User: The target is a bacterial beta/gamma crystallin 'Greek key' domain-containing protein.

Target sequence: MRRIIYLLLVVAMMTTTITPASASNVHVVGGGNGTCTYDGYHDYFSDVVFASTQVNSGPCSTVKVEAKIKVNGSWTIRSWYGYSGYVERSWGYDDFNWTRHTVWGGPSPAVWKIY

Starting binder sequence: QKREMRFNVYLVNENNKVLAHMRMTADEVKELIEKLKKLFGEKDPKVIEFEKKFEEALKESKNLRSVRLIFVLPPGAESLAKELQ

Backbone model:
Amino acid sequence: MRRIIYLLLVVAMMTTTITPASASNVHVVGGGNGTCTYDGYHDYFSDVVFASTQVNSGPCSTVKVEAKIKVNGSWTIRSWYGYSGYVERSWGYDDFNWTRHTVWGGPSPAVWKIY
Amino acid sequence: QKREMRFNVYLVNENNKVLAHMRMTADEVKELIEKLKKLFGEKDPKVIEFEKKFEEALKESKNLRSVRLIFVLPPGAESLAKELQ
């Protein structure tokens, strides 16, 4: 039994280290406002989230990305702005809820979350 | 304004704690792979698997916006995460 458990642990460690790269479009949410098209994206792994907001077409330039994260026991919202139709940022966390994405330049700001 | 495929590269310890996160182009990942080969050897199983995952993602690039790549640094090599950024 102990050797079987050890072998299972070794196999699990080897499969973890040999696991193929995760290809992901899972956390992409896009839209349009008649003036521009855009999308938001995030990826998280362990204790870090990466997020971006991107204009794909049109003249929109001001964008924001935000993350709702727990840091030092408290929930907070961290944000970063971009002015050329793109922004990206990473944040470390103790826990992660969502990212929020904003694009200005249409009739009203586009704002949406990705969980 | 479309962006090329990018790679979210995570250097982690054996407990999956992130030691570094890097948003990299394909060319930057190629440079990283060469550094890993010099540090750990071309025959290191983790280096081989990392390069294999990278090459697999390149073959599928037209269907992917972003790819996650993970490299586990051995104990005592945490300072290498800064050098590899």
């Amino acid at each position: 039994m102990r050797r079987i458990i050890y072998l299972l642990l070794v196999v699990a460690m080897m499969t973890t280290t040999i696991t193929p790269a995760s290809a992901s479009n899972v956390h992409v949410v896009g839209g349009g406002n008649g003036t521009c098209t855009y999308d938001g994206y995030h990826d998280y792994f362990s204790d870090v989230v990466f997020a971006s907001t991107q204009v794909n077409s049109g003249p929109c330039s001001t964008v924001k990305v935000e993350a709702k994260i727990k840091v030092n026991g408290s929930w907070t919202i961290r944000s970063w702005y971009g002015y050329s139709g793109y922004v990206e940022r990473s944040w470390g966390y103790d826990d992660f809820n969502w990212t929020r994405h904003t694009v200005w330049g249409g009739p009203s700001p586009a704002v949406w979350k990705i969980y | 304004q479309k962006r090329e495929m990018r790679f979210n590269v995570y250097l982690v310890n054996e407990n999956n704690k992130v030691l570094a996160h890097m948003r990299m182009t394909a060319d930057e990942v190629k440079e990283l792979i060469e550094k890993l080969k010099k540090l750990f050897g071309e025959k290191d199983p983790k280096v081989i698997e990392f390069e294999k995952k990278f090459e697999e993602a390149l073959k599928e690039s037209k269907n992917l916006r972003s790819v996650r790549l993970i490299f586990v640094l051995p104990p005592g090599a945490e300072s290498l995460a800064k050098e590899l950024q």

Expert: Nothing here has been measured; every structure and every effect on binding is a model's prediction.

User: Does the binder do worse with the swaps R3E, K17E and R68N?

Expert: Yes, it is predicted to bind far worse, with no reliable pose. The original K17 and R68 form salt bridges with the target's D47 and D43. Removing those positive charges and adding acids plausibly suits this acidic patch poorly. The start remains the working design.

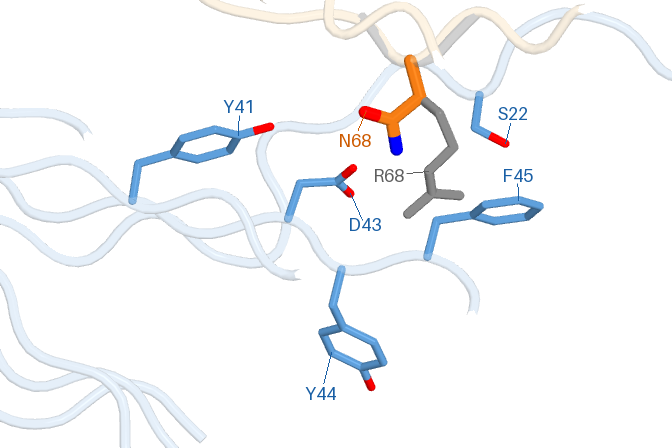
R68N overlaid on the earlier pose near D43, Y44 and F45, with the old side chain gray, the new orange and target residues blue. These views use one predicted model apiece and draw its polar contacts as dashes; the discussion ignores those that don't recur across predictions.

User: Does V18I damage the interface?

Expert: Yes, predicted binding suffers badly, and the pose becomes uncertain. The binder's V18 rests against target V48 and makes a backbone hydrogen bond to D47. Isoleucine adds just one carbon, suggesting that this loop has little spare room.

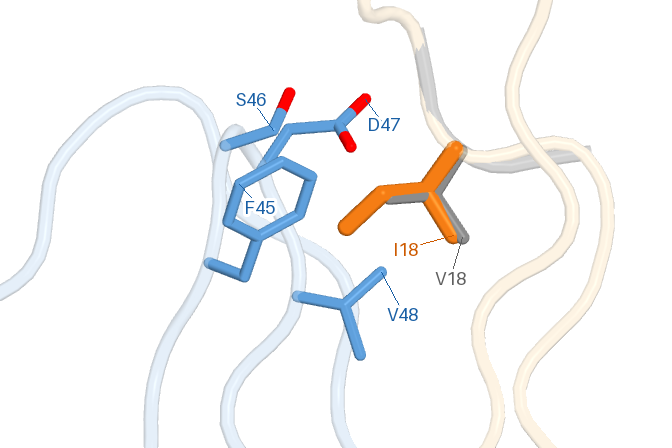
V18I overlaid on the earlier pose near target D47 and V48.

User: With N8Y and Y10W, does the binder attach better?

Expert: No, it is expected to attach less well, and cannot be placed with confidence. Its N8 hydrogen-bonds to target Y41, and its Y10 to D43. Larger rings may disturb those bonds or crowd the strand.

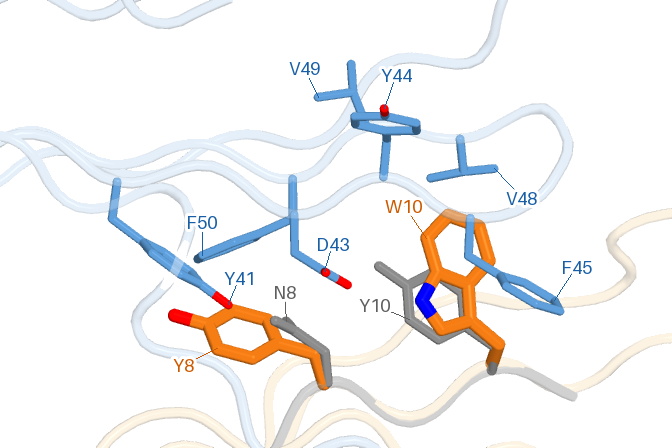
N8Y and Y10W overlaid on the earlier pose near target Y41, D43 and F45.

User: Would H21L with R68Q compromise the hold?

Expert: Unlikely; the predicted hold tightens greatly, and this becomes the working design. L21 gives up histidine's hydrogen bond to target S90 and only grazes V48 and F50. Q68 loses the salt bridge to target D43, but keeps the bond to Y44's backbone and meets V26. The binder shifts, its N8 trading target Y41 for D43 and its Y10 bonding to D43's backbone. That rearrangement may explain the gain, though neither swap can be credited alone.

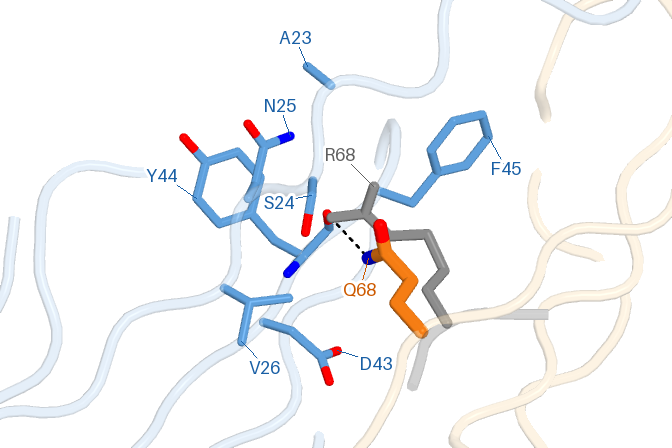
R68Q near target V26, D43 and Y44.

User: Verdict on S66N?

Expert: Beneficial in the prediction, so it joins the working design. Asparagine lies against target Y41, as serine does. As the pose adjusts, the binder's Q68 gains a hydrogen bond to target D43, while some packing by its N8 and Y10 is lost. The benefit may therefore be indirect.

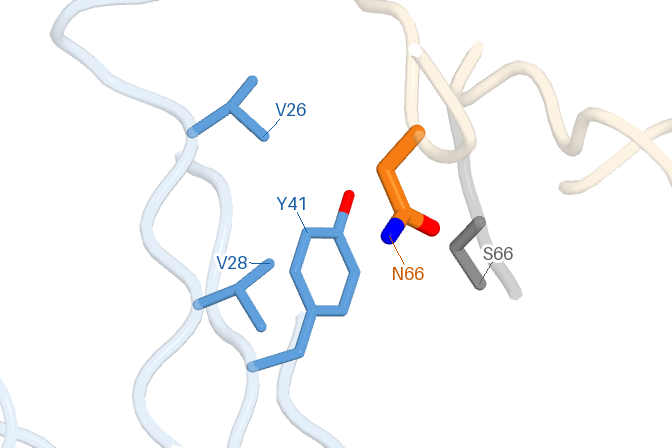
S66N near target V26, V28 and Y41.

User: Is binding worse after L21M, A57S and Q68E?

Expert: Yes, far worse by prediction, with no dependable pose. In the working design, L21 contacts target V48 and F50, and A57 has no steady partner. Q68E puts a negative charge beside target D43, so repulsion is a reasonable suspect.

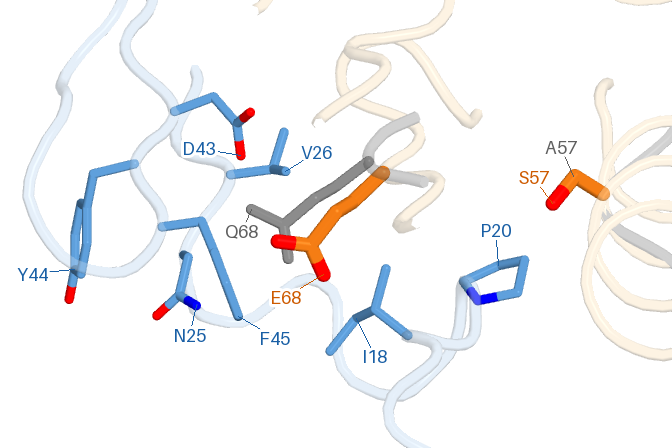
Q68E and A57S overlaid on the earlier pose, with target D43, Y44 and F45.

User: Do E49N and I70L harm the interface?

Expert: Yes, modelled binding suffers heavily, and no clear pose emerges. The binder's E49 has no lasting target contact, while I70 sits against target F45. Leucine is similarly greasy but branches differently, which may spoil that fit.

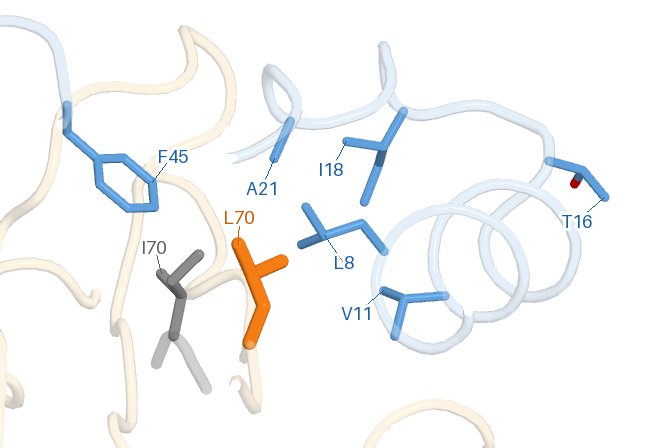
I70L near target I18, A21 and F45.

User: Do L64W, N66Q and V72I improve attachment?

Expert: No, predicted attachment is much poorer. The pose moves, and position 64 exchanges target P20 for V28. Q66 still meets target Y41, and position 72 brushes T19 instead of T16. These contacts don't explain so large a drop.

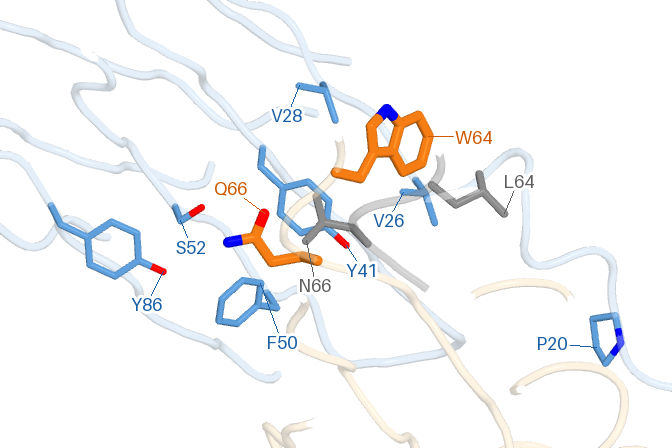
N66Q and L64W near target P20, V28 and Y41.

User: Would K2S, N16Q and N66F loosen the hold?

Expert: Yes, the model expects a weaker hold. S2 loses a faint contact with target Q54, Q16 keeps the contacts with F45 and S46, and F66 reaches V28 as well as Y41. But the binder shifts and its Q68 loses the bond to target D43, which may outweigh the added packing.

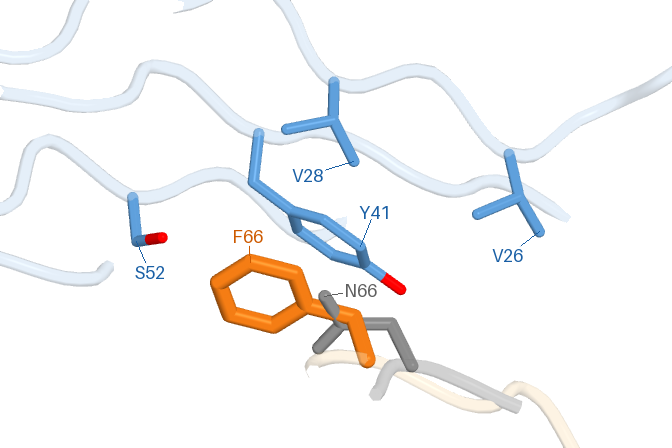
N66F near target V28 and Y41.

User: What is the verdict on V12L, Q68S and L69Y?

Expert: Strongly detrimental in the prediction, leaving the pose unresolved. The binder's V12 contacts target F45, and L69 skims I18. Serine may be too short to make Q68's bonds to target D43 and Y44, though either enlarged residue could also interfere.

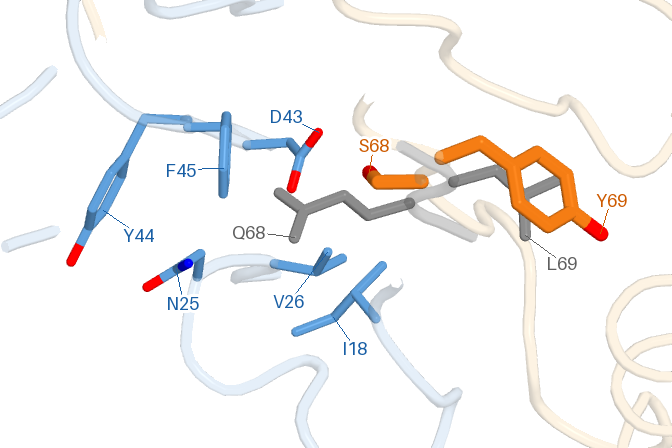
Q68S and L69Y overlaid on the earlier pose near target I18, D43 and Y44.

User: Do Y10F, K53I and Q68R make a worse binder?

Expert: Yes, a much worse one, as computed. R68 regains its salt bridge to target D43, and I53 loses only glancing contacts. F10, lacking tyrosine's hydroxyl, still meets target Y44 and F45 but no longer bonds to D43. The salt bridge apparently cannot make up for the other changes.

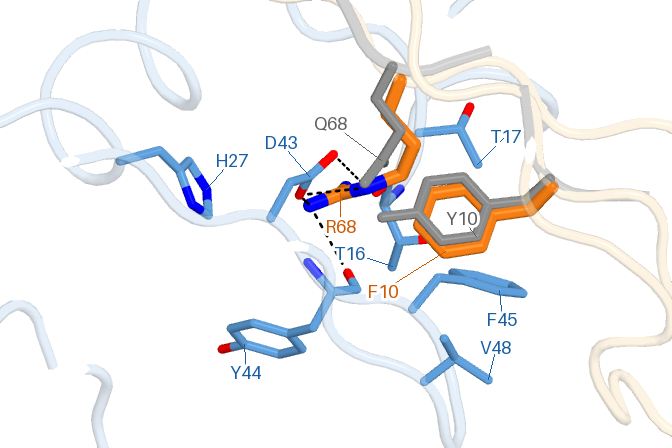
Q68R and Y10F near target D43, Y44 and F45.

User: Does L11I hurt the interface?

Expert: Yes, predicted binding suffers. Neither side chain steadily touches the target, and the shifted pose even adds contact between the binder's N8 and target D43. The contacts leave this loss unexplained.

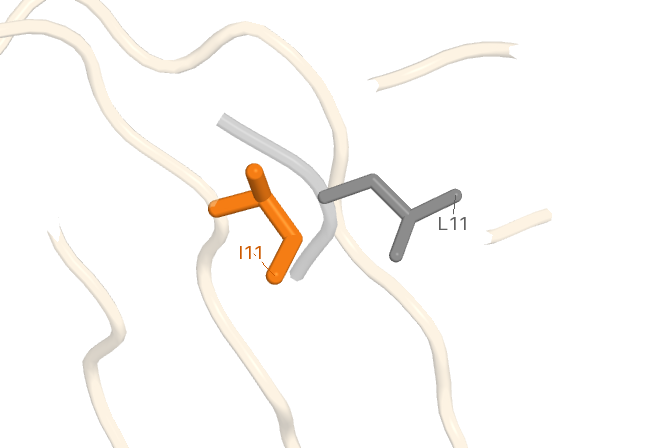
L11I, with no target residue close enough to draw.

User: Does the binder attach better with R23F and Q68E?

Expert: No, it is expected to attach far less well, without a trustworthy pose. The binder's R23 lies against target F50, and phenylalanine there offers a ring but removes a positive charge. Glutamate at 68 again risks repelling target D43.

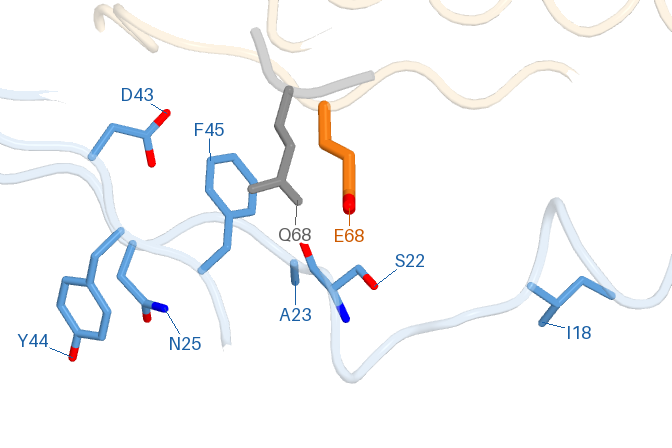
Q68E near target D43, Y44 and F45.

User: Would I70G compromise the hold?

Expert: Yes, severely, according to the model, which cannot settle on a pose. Glycine removes the side chain that contacts target F45 and may also loosen the binder's strand. As a lone swap, it shows that this position matters.

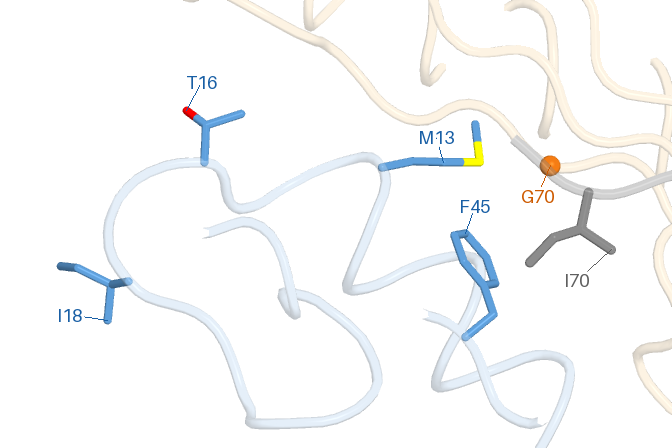
I70G near target I18 and F45.

User: Verdict on R3Y, V18T and M22L?

Expert: Predicted to be beneficial, and all three enter the working design. Positions 3 and 22 have no steady target contact before or after. T18, about valine's size, keeps the V48 contact and backbone bond to target D47, and adds a side-chain bond to D47. In the shifted pose, the binder's R23 bonds to target Y86, while its Q68 loses the bond to D43. Threonine's hydroxyl is a plausible contributor, but is not tested alone.

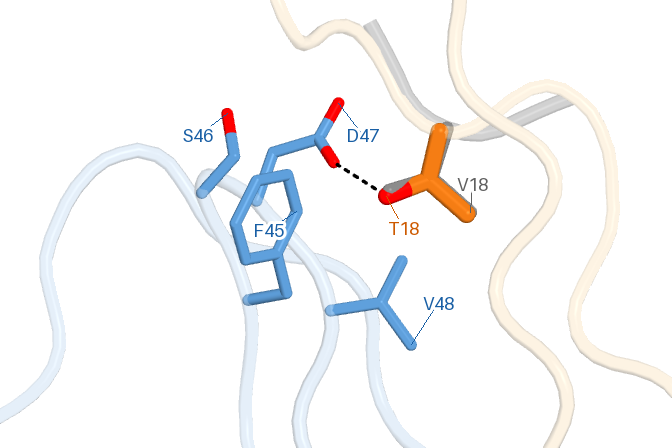
V18T near target D47 and V48.

User: Is binding worse with Y10W and N16Q?

Expert: Yes, the prediction is far worse. Q16 preserves the contacts with target F45 and S46. W10 stays against target D43, Y44 and F45, but loses the hydrogen bonds to D43 and the contact with V48. The binder's R23 and R65 also lose packing. A bigger ring seems a poor substitute for tyrosine.

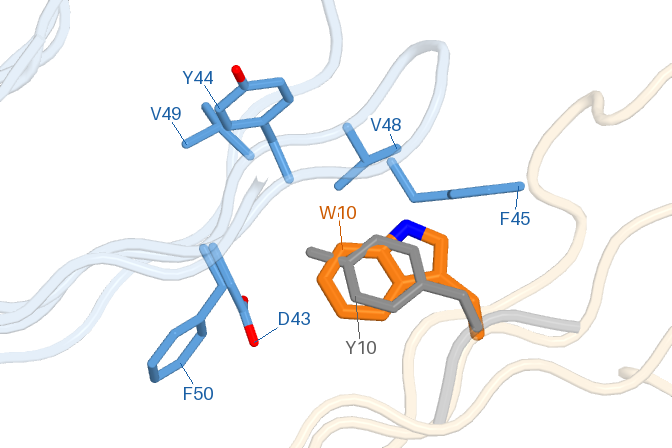
Y10W near target D43, F45 and V48.

User: Do Y3N and N66W damage the interface?

Expert: Yes, binding is expected to suffer. Position 3 still has no steady partner, and W66 meets target Y41 just as asparagine does. The extra bulk gains no new partner and may drive the shift that costs the binder's R65 its contact with target Q54.

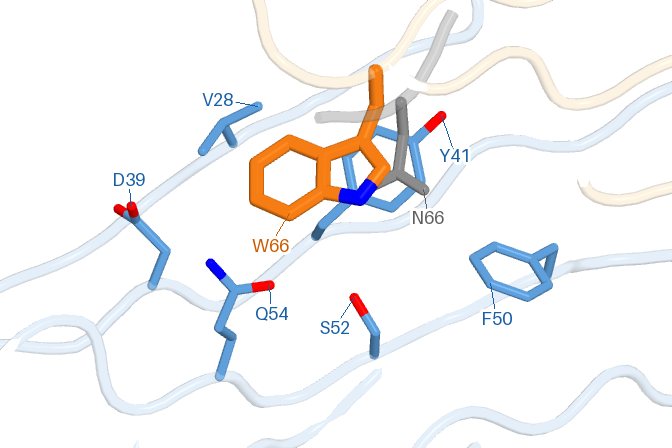
N66W near target Y41 and Q54.

User: Is attachment better after Y3S and R23K?

Expert: No, modelled attachment is much weaker, and the placement is doubtful. Y3 has no steady contact to lose, but R23 lies against target F50, hydrogen-bonds to Y86 and forms a salt bridge with E88. Lysine keeps the charge, yet may need arginine's broad, flat tip to serve those partners together.

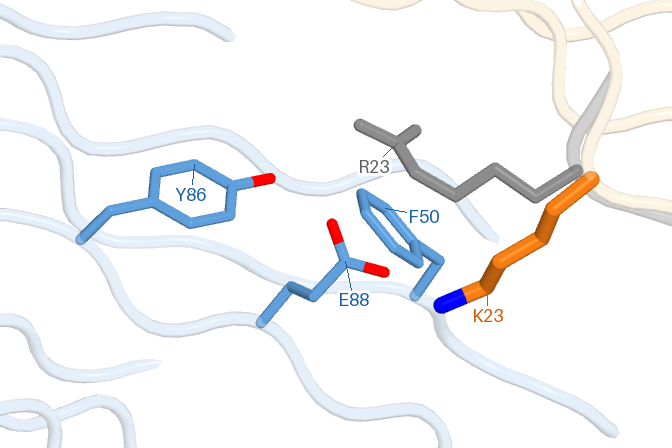
R23K overlaid on the earlier pose near target F50, Y86 and E88.

User: Would K17H, T18E and R23H weaken the hold?

Expert: Yes, the predicted hold weakens sharply, with no convincing pose. K17 only brushes target D47, but T18 bonds to it, and glutamate there could repel it. Histidine at 23, shorter and mostly neutral, is unlikely to keep the salt bridge with target E88.

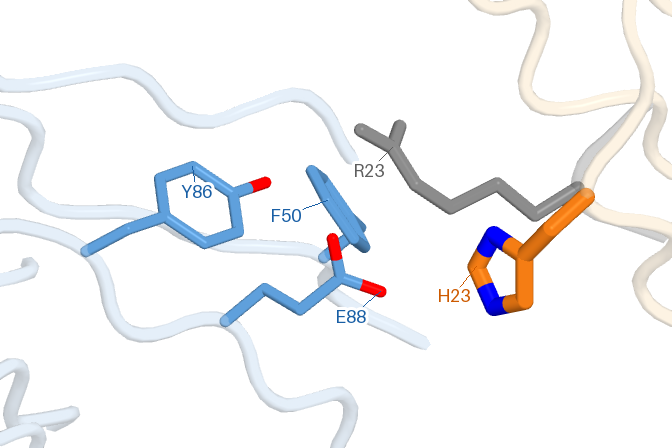
R23H overlaid on the earlier pose near target F50, Y86 and E88.

User: Which design comes out best, and what does this target want?

Expert: The best carries R3Y, V18T, H21L, M22L, S66N and R68Q. It is predicted to bind far better than the start, with a confidently modelled interface.

Final sequence: QKYEMRFNVYLVNENNKTLALLRMTADEVKELIEKLKKLFGEKDPKVIEFEKKFEEALKESKNLRNVQLIFVLPPGAESLAKELQ

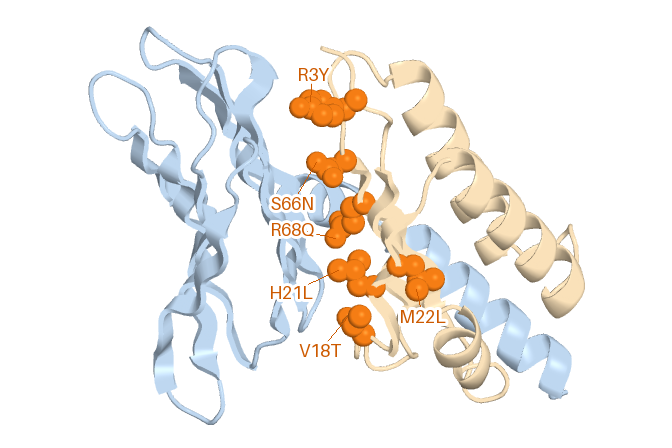
The whole final complex, with the target pale blue, the binder pale orange and side chains that differ from the start as orange spheres.

The predictions favor closely fitted nonpolar contact with target F45, from the binder's Y10, V12 and I70, supported by N16. Around it they favor hydrogen bonding: N8 and Y10 to target D43, Q68 to Y44's backbone, and a compact T18 to D47. Asparagine suits binder position 66, against target Y41, and arginines at 23 and 65 pair with target E88 and D39.

They disfavor extra bulk at binder positions 10, 18 and 66, acids facing target D43 or D47, and replacing Y10, R23 or I70, even with close relatives. Much of this rests on combined swaps, so the evidence is most direct for S66N and against V18I, I70G and L11I.